Researcher: The target is a Saccharospirillum enzyme, [ribosomal protein bS18]-alanine N-acetyltransferase, and the binder is a nanobody of 115 residues.

Target sequence: MKLLPARVDDFNALVILDAEAGPHPWSVMALQQALKESRVWQIEHDGELAGFLVGESVLDESSLLHLAVARAYQGRGLARQALKHWLVQLHRLGQQRCILEVRPSNVPALAVYQGLGFTQIGQRRRYYADGEDAWVMALTL

Starting nanobody: QVQLVESGGGLVQAGGSLRLSCAASGFTLSDANVYWYRQAPGKEREWVAAIYASGGPPEYADSVKGRFTISRDNAKNTVYLQMNSLKPEDTAVYYCYVVGRRHYWGQGTQVTVSA

Where on the target does it sit?

Modeller: It covers a helical patch including Phe11, Ile16, Ala19 and Glu20, and extends to Ser27, Val28 and Met29. Numbering runs sequentially along each chain, without an antibody scheme. All structures and binding outcomes here are computed, and none is measured.

Researcher: With that nanobody as the baseline, what does mutating tyrosine 35 to histidine do?

Modeller: Predicted affinity decreases. Tyr35, in CDR1, lies against the target's Ala19. Histidine is smaller and more polar, so it may cover that nonpolar spot less well, but the candidate has no reliable placement to confirm this.

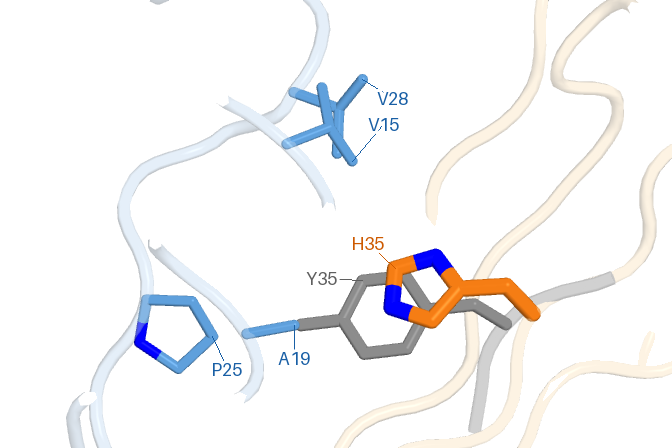
Tyrosine 35 to histidine near target Val15, Ala19, Pro25 and Val28, with the old side chain gray, the new one orange and target residues blue. Throughout, dashed lines are the polar contacts of just the one model drawn; some don't hold up in repeat predictions, and the text doesn't count them.

Researcher: How about tyrosine 52 to arginine, tyrosine 97 to phenylalanine and glycine 100 to proline together?

Modeller: The predicted effect is negative. In the baseline, CDR2's Tyr52 hydrogen bonds to the backbone of target Val28. In CDR3, Tyr97 grazes target Ile16, Ala19 and Glu20, while Gly100 has no lasting contact. The candidate's position is uncertain, and no one mutation can be blamed.

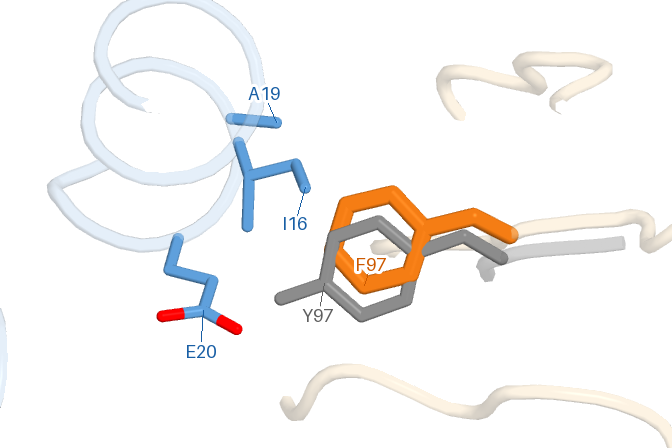
Tyrosine 97 to phenylalanine, beside target Ile16, Ala19 and Glu20.

Researcher: And tyrosine 35 to proline?

Modeller: That is predicted to destabilize the complex, and no dependable pose emerges. Proline lacks the reach of the ring that meets target Ala19, and it may also distort the nanobody's strand.

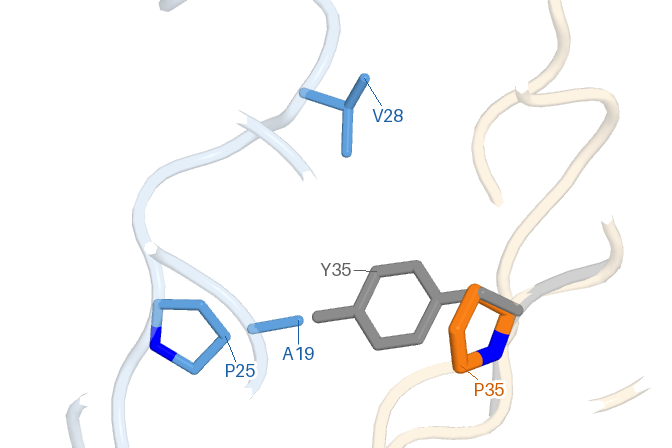
Tyrosine 35 to proline, laid onto the baseline pose near target Ala19, Pro25 and Val28.

Researcher: What about tyrosine 35 to valine, with serine 54 to tyrosine and glycine 100 to serine?

Modeller: Predicted affinity decreases, with the binding arrangement unresolved. Of the three original residues, only Tyr35 steadily touches the target. Valine may be too short to reach target Ala19, though the other two mutations could also contribute.

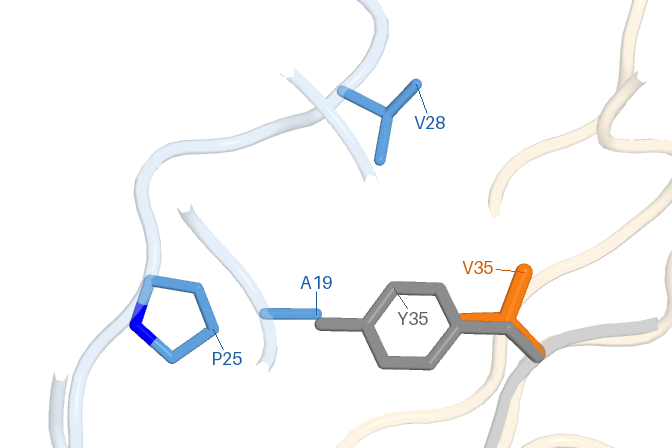
Tyrosine 35 to valine, overlaid on the baseline pose with target Ala19, Pro25 and Val28.

Researcher: What happens with arginine 102 to asparagine?

Modeller: Predicted affinity increases greatly, and this becomes the baseline. Arg102, in CDR3, has no steady partner, and Asn102 only brushes the target's Arg71. So light a contact hardly explains the gain. One possibility is that removing a positive charge eases repulsion from that target arginine.

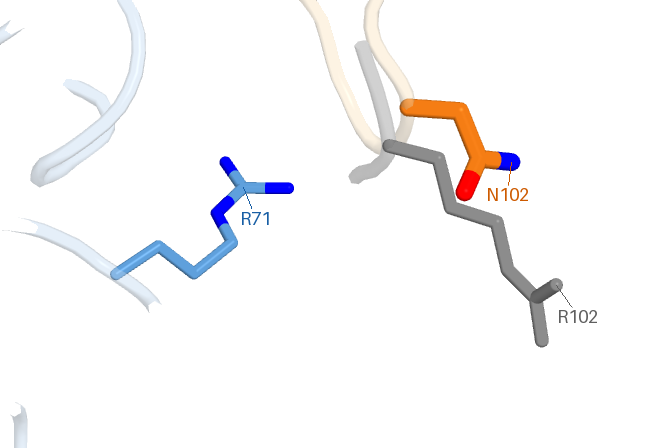
Arginine 102 to asparagine, next to target Arg71.

Researcher: Suppose we add serine 54 to asparagine, glutamate 59 to lysine and tyrosine 97 to asparagine?

Modeller: The set is predicted to be very damaging. In this baseline, CDR2's Glu59 hydrogen bonds to target Ser27 and the backbone of Val28 and Met29. Tyr97 rests on target Ile16 and Glu20, hydrogen bonding to the latter, while Ser54 just reaches target Ala129. Reversing a charge and removing a ring could both hurt, but the candidate cannot be placed reliably and the effects are inseparable.

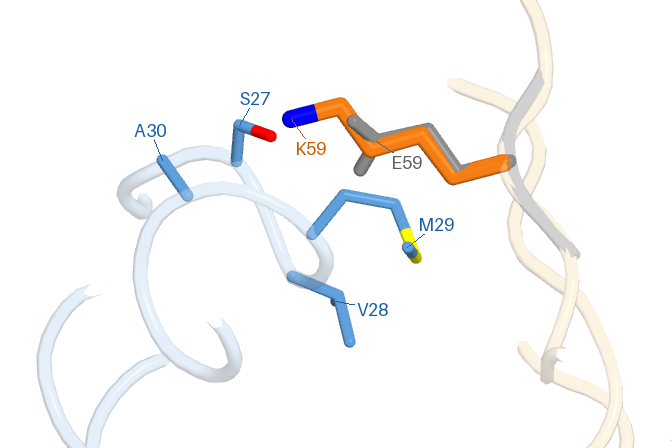
Glutamate 59 to lysine, laid onto the baseline pose by target Ser27, Val28, Met29 and Ala30.

Researcher: How does alanine 32 to glycine fare?

Modeller: The predicted effect is strongly negative. Neither residue at this CDR1 position keeps a contact with the target, so the contacts offer no explanation.

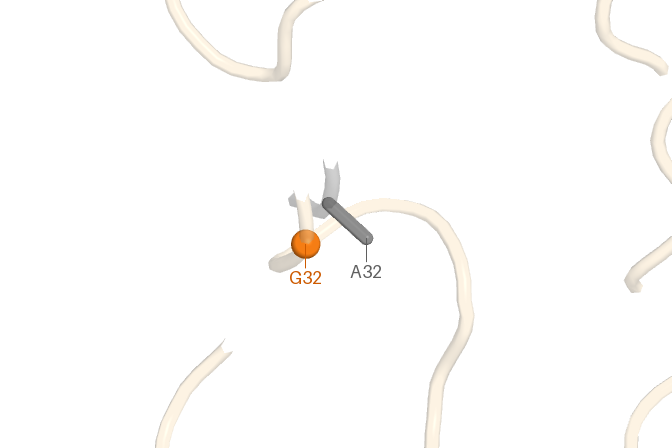
Alanine 32 to glycine, with no target residue close enough to draw.

Researcher: And histidine 103 to proline?

Modeller: It is predicted to stabilize the complex, and it joins Asn102 in the baseline. Both histidine and proline sit against the target's Glu20. With that contact retained, the benefit may come from proline restricting the CDR3 backbone to a suitable shape.

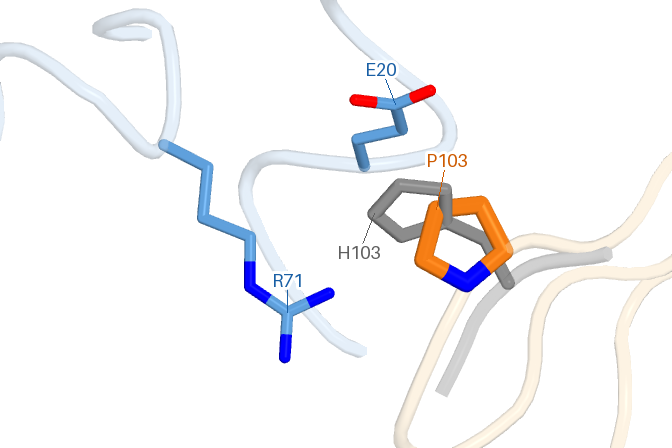
Histidine 103 to proline, near target Glu20 and Arg71.

Researcher: What does glycine 56 to lysine do?

Modeller: Predicted affinity decreases sharply. Gly56, in CDR2, lightly touches target Ala129, whereas lysine hydrogen bonds to the backbone of target Pro25. The new bond does not account for the loss. Glycine permits unusual backbone angles, so replacing it might strain the loop in this setting.

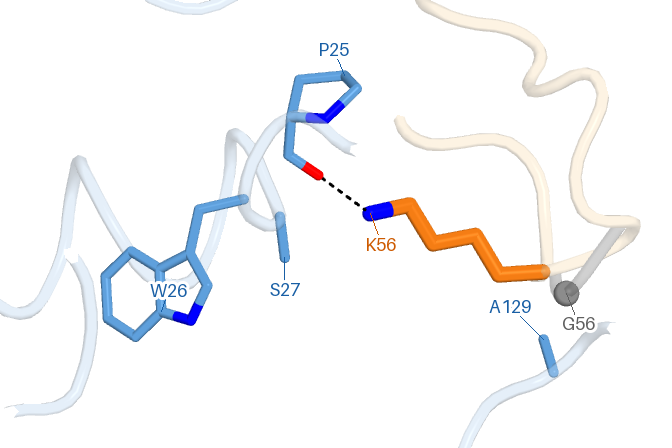
Glycine 56 to lysine, among target Pro25, Trp26, Ser27 and Ala129.

Researcher: What if alanine 32 to glycine and glycine 56 to lysine come together with serine 54 to aspartate?

Modeller: The combination is predicted to be advantageous, and all three enter the baseline. Ser54 already lies against target Asp130, with a hydrogen bond between their backbones. Asp54 keeps both interactions, packs against and hydrogen bonds to target His24, and forms a salt bridge with target Arg103. Lys56 again bonds to the backbone of target Pro25, and Gly32 stays out of contact. Those two were each unfavorable alone, so aspartate's new partners are a plausible source of the gain, although the mutations may depend on one another.

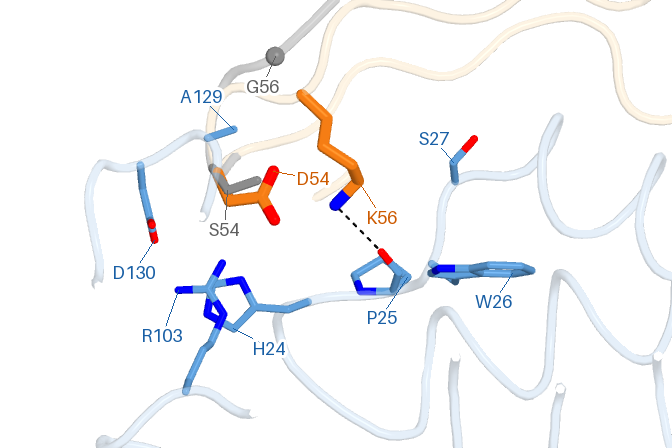
Serine 54 to aspartate and glycine 56 to lysine, with target His24, Pro25, Arg103 and Asp130.

Researcher: How does that baseline respond to tyrosine 52 to methionine?

Modeller: The predicted effect is negative. Tyr52 rests on target Pro25 and hydrogen bonds to the backbone of target Val28. Methionine, with neither ring nor hydroxyl, only skims Pro25. Asp54 also loses its hold on target His24, while Glu59 gains a bond to the backbone of target Met29. The tyrosine may therefore help position CDR2 as well as make its own contacts.

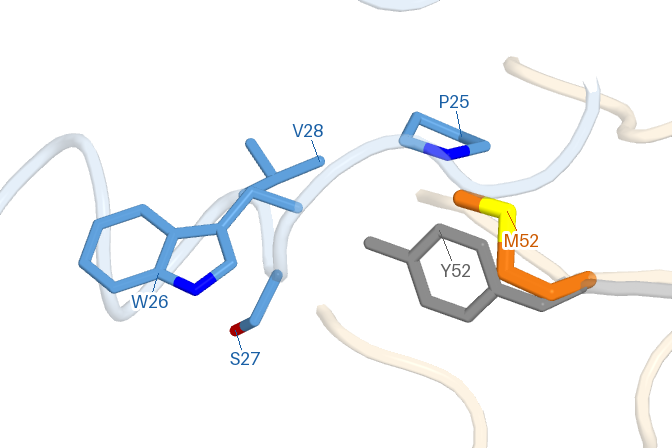
Tyrosine 52 to methionine, beside target Pro25, Trp26, Ser27 and Val28.

Researcher: What about asparagine 33 to methionine, tyrosine 35 to phenylalanine and lysine 56 to arginine?

Modeller: Together they are predicted to destabilize the complex severely. In CDR1, Met33 packs against target Pro23 and Pro25 but lacks Asn33's hydrogen bond to the Pro23 backbone. Phe35 keeps target Val15 and Ala19, trading Val28 for Ile16. Arg56 preserves the bond to the Pro25 backbone.

Elsewhere, Asp54 loses its salt bridge, the nanobody's Arg101 loses its backbone bond to target Arg71, and Pro103 leaves target Glu20, which gains a bond from Gly100's backbone. Even modest substitutions seem able to shift the wider interface, though none is isolated here.

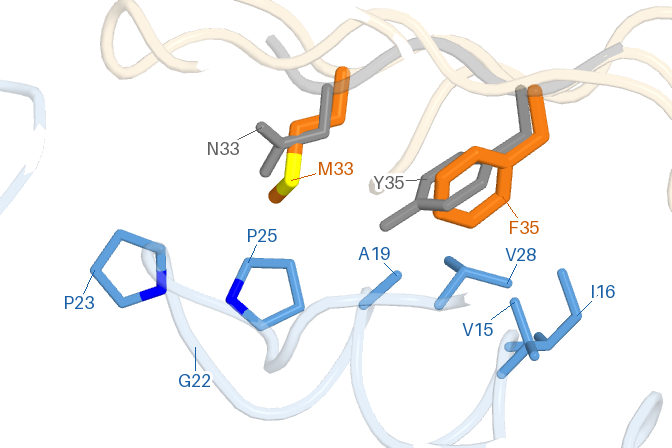
Tyrosine 35 to phenylalanine and asparagine 33 to methionine, with target Val15, Ile16, Ala19, Pro23, Pro25 and Val28.

Researcher: And valine 99 to arginine?

Modeller: That is predicted to be highly damaging. Val99, in CDR3, fits against target Ala19. A long, charged side chain probably suits that small nonpolar contact poorly, but the candidate yields no trustworthy pose.

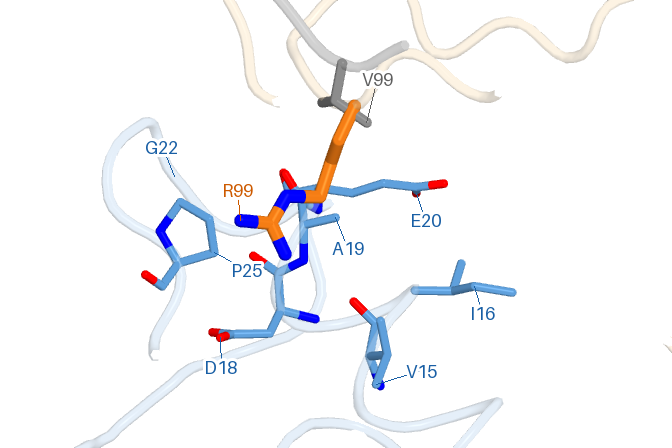
Valine 99 to arginine, overlaid on the baseline pose near target Ile16, Asp18, Ala19 and Glu20.

Researcher: What comes of alanine 50 to methionine?

Modeller: Predicted affinity decreases steeply. Ala50, in CDR2, is just within reach of target Val28. With methionine the nanobody adopts a different pose, where that residue grazes target Leu4. The original arrangement likely has no room for the larger side chain.

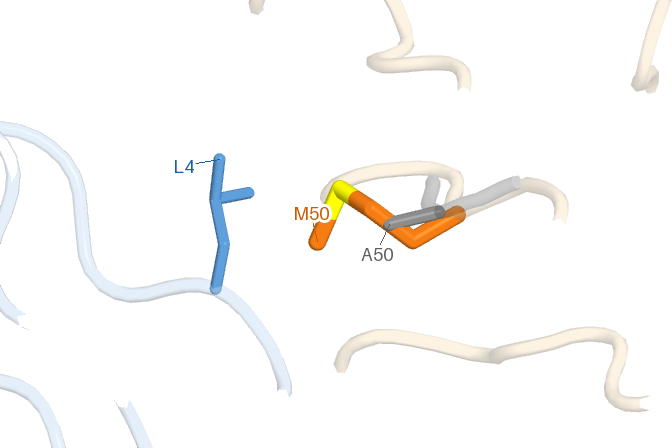
Alanine 50 to methionine near target Leu4, with the earlier nanobody laid onto the new pose.

Researcher: How about aspartate 54 to histidine?

Modeller: The predicted effect is large and negative. Histidine still lies against target His24, but the hydrogen bond to it, the salt bridge to target Arg103 and the contacts with target Asp130 disappear. Asn33 also loses its bond to the backbone of target Pro23. Packing alone apparently cannot replace a compact negative charge here.

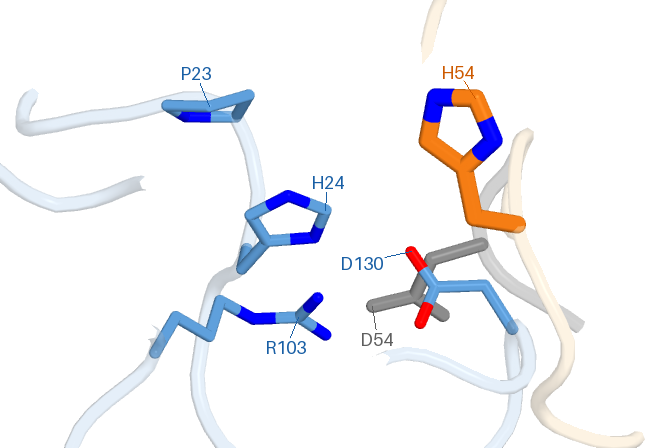
Aspartate 54 to histidine, among target Pro23, His24, Arg103 and Asp130.

Researcher: And glutamate 59 to isoleucine?

Modeller: It is predicted to destabilize the complex greatly, leaving the nanobody's position uncertain. Glu59 packs against target Ser27 and Met29 and hydrogen bonds to Ser27 and the Val28 backbone. Isoleucine's side chain cannot make such bonds. The earlier lysine candidate also fits a need for a hydrogen bond acceptor here.

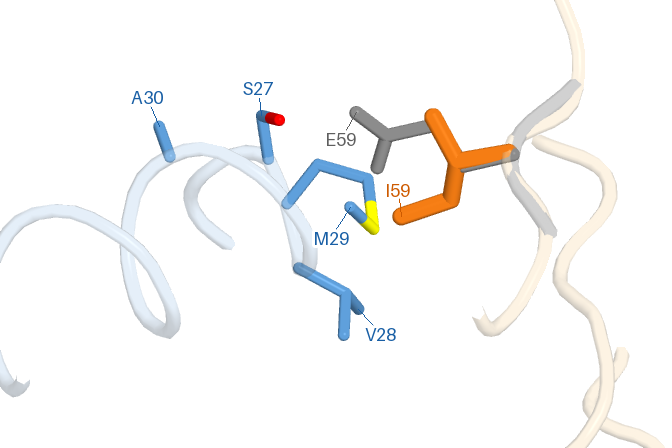
Glutamate 59 to isoleucine, laid onto the baseline pose by target Ser27, Val28, Met29 and Ala30.

Researcher: What if we return aspartate 54 to serine?

Modeller: Predicted affinity decreases greatly, and no reliable pose remains. This candidate keeps Gly32 and Lys56, so it shows that their predicted success depends on Asp54, presumably through its bonds to target His24 and Arg103. Whether aspartate needs those two in return is untested.

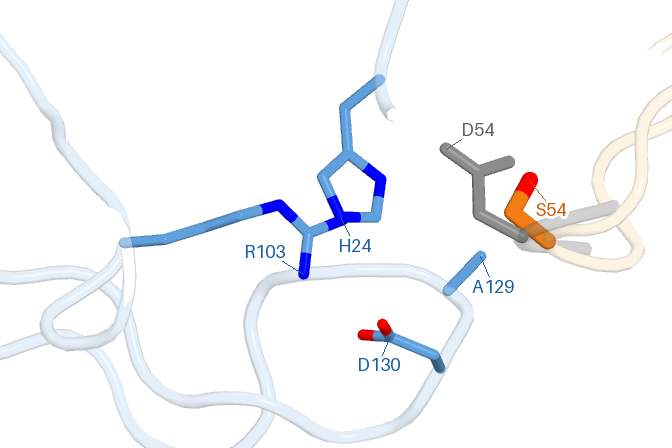
Aspartate 54 to serine, near target His24, Arg103, Ala129 and Asp130.

Researcher: What about lysine 56 to tyrosine, tyrosine 97 to arginine and valine 99 to alanine?

Modeller: The trio is predicted to be very damaging. Tyr56 rests on target Ser27 instead of bonding to the Pro25 backbone. Arg97 forms a salt bridge with target Glu20 but gives up tyrosine's packing on Ile16 and Glu20, and Ala99 still meets target Ala19. The framework's Trp47 gains contact with target Val15 as Tyr35 loses it, Tyr52 leaves target Pro25, and Asp54 loses its hydrogen bond to target His24. The new salt bridge apparently cannot offset these scattered losses, which cannot be assigned to one mutation.

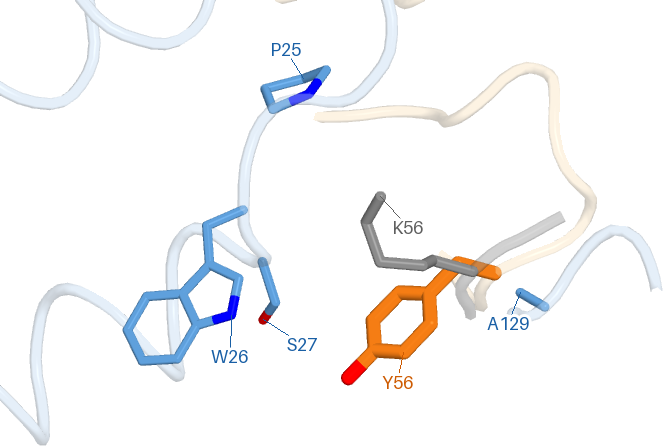
Lysine 56 to tyrosine, beside target Pro25, Trp26, Ser27 and Ala129.

Researcher: Which design comes out best overall?

Modeller: It is the baseline carrying Gly32, Asp54, Lys56, Asn102 and Pro103. Its predicted affinity is far higher than the starting nanobody's, and its interface is modelled with confidence.

Final nanobody: QVQLVESGGGLVQAGGSLRLSCAASGFTLSDGNVYWYRQAPGKEREWVAAIYADGKPPEYADSVKGRFTISRDNAKNTVYLQMNSLKPEDTAVYYCYVVGRNPYWGQGTQVTVSA

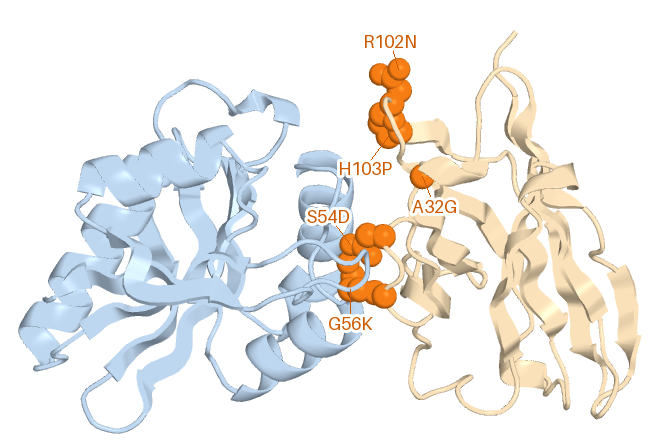
The final complex, with the target pale blue, the nanobody pale orange and side chains that differ from the start as orange spheres.

Researcher: So what does this target want from a binder?

Modeller: The predictions favor aromatic and compact nonpolar side chains over its helical patch. Tyr35 covers target Val15, Ala19 and Val28, Val99 meets Ala19, and Tyr97 spans Ile16 and Glu20. The framework adds Tyr37 and Trp105 on target Ile16, and Trp47 on Phe11, Val28 and Met29, though these three are never varied.

Around the target's loops, they favor well-placed polar groups: Asp54 for target His24 and Arg103, Glu59 for Ser27 and the Val28 backbone, and Tyr52 for that same backbone, with its ring on Pro25. Asn33 and Lys56 also bond to the target's backbone, but Lys56 and Gly32 are supported only alongside Asp54. In CDR3, asparagine is preferred to arginine at 102, and proline to histidine at 103.

They argue against bulk at nanobody position 50, a long charged side chain at 99, replacing the tyrosines at 35 or 52, and removing the acids at 54 or 59. An added hydrogen bond or salt bridge does not by itself ensure higher predicted affinity.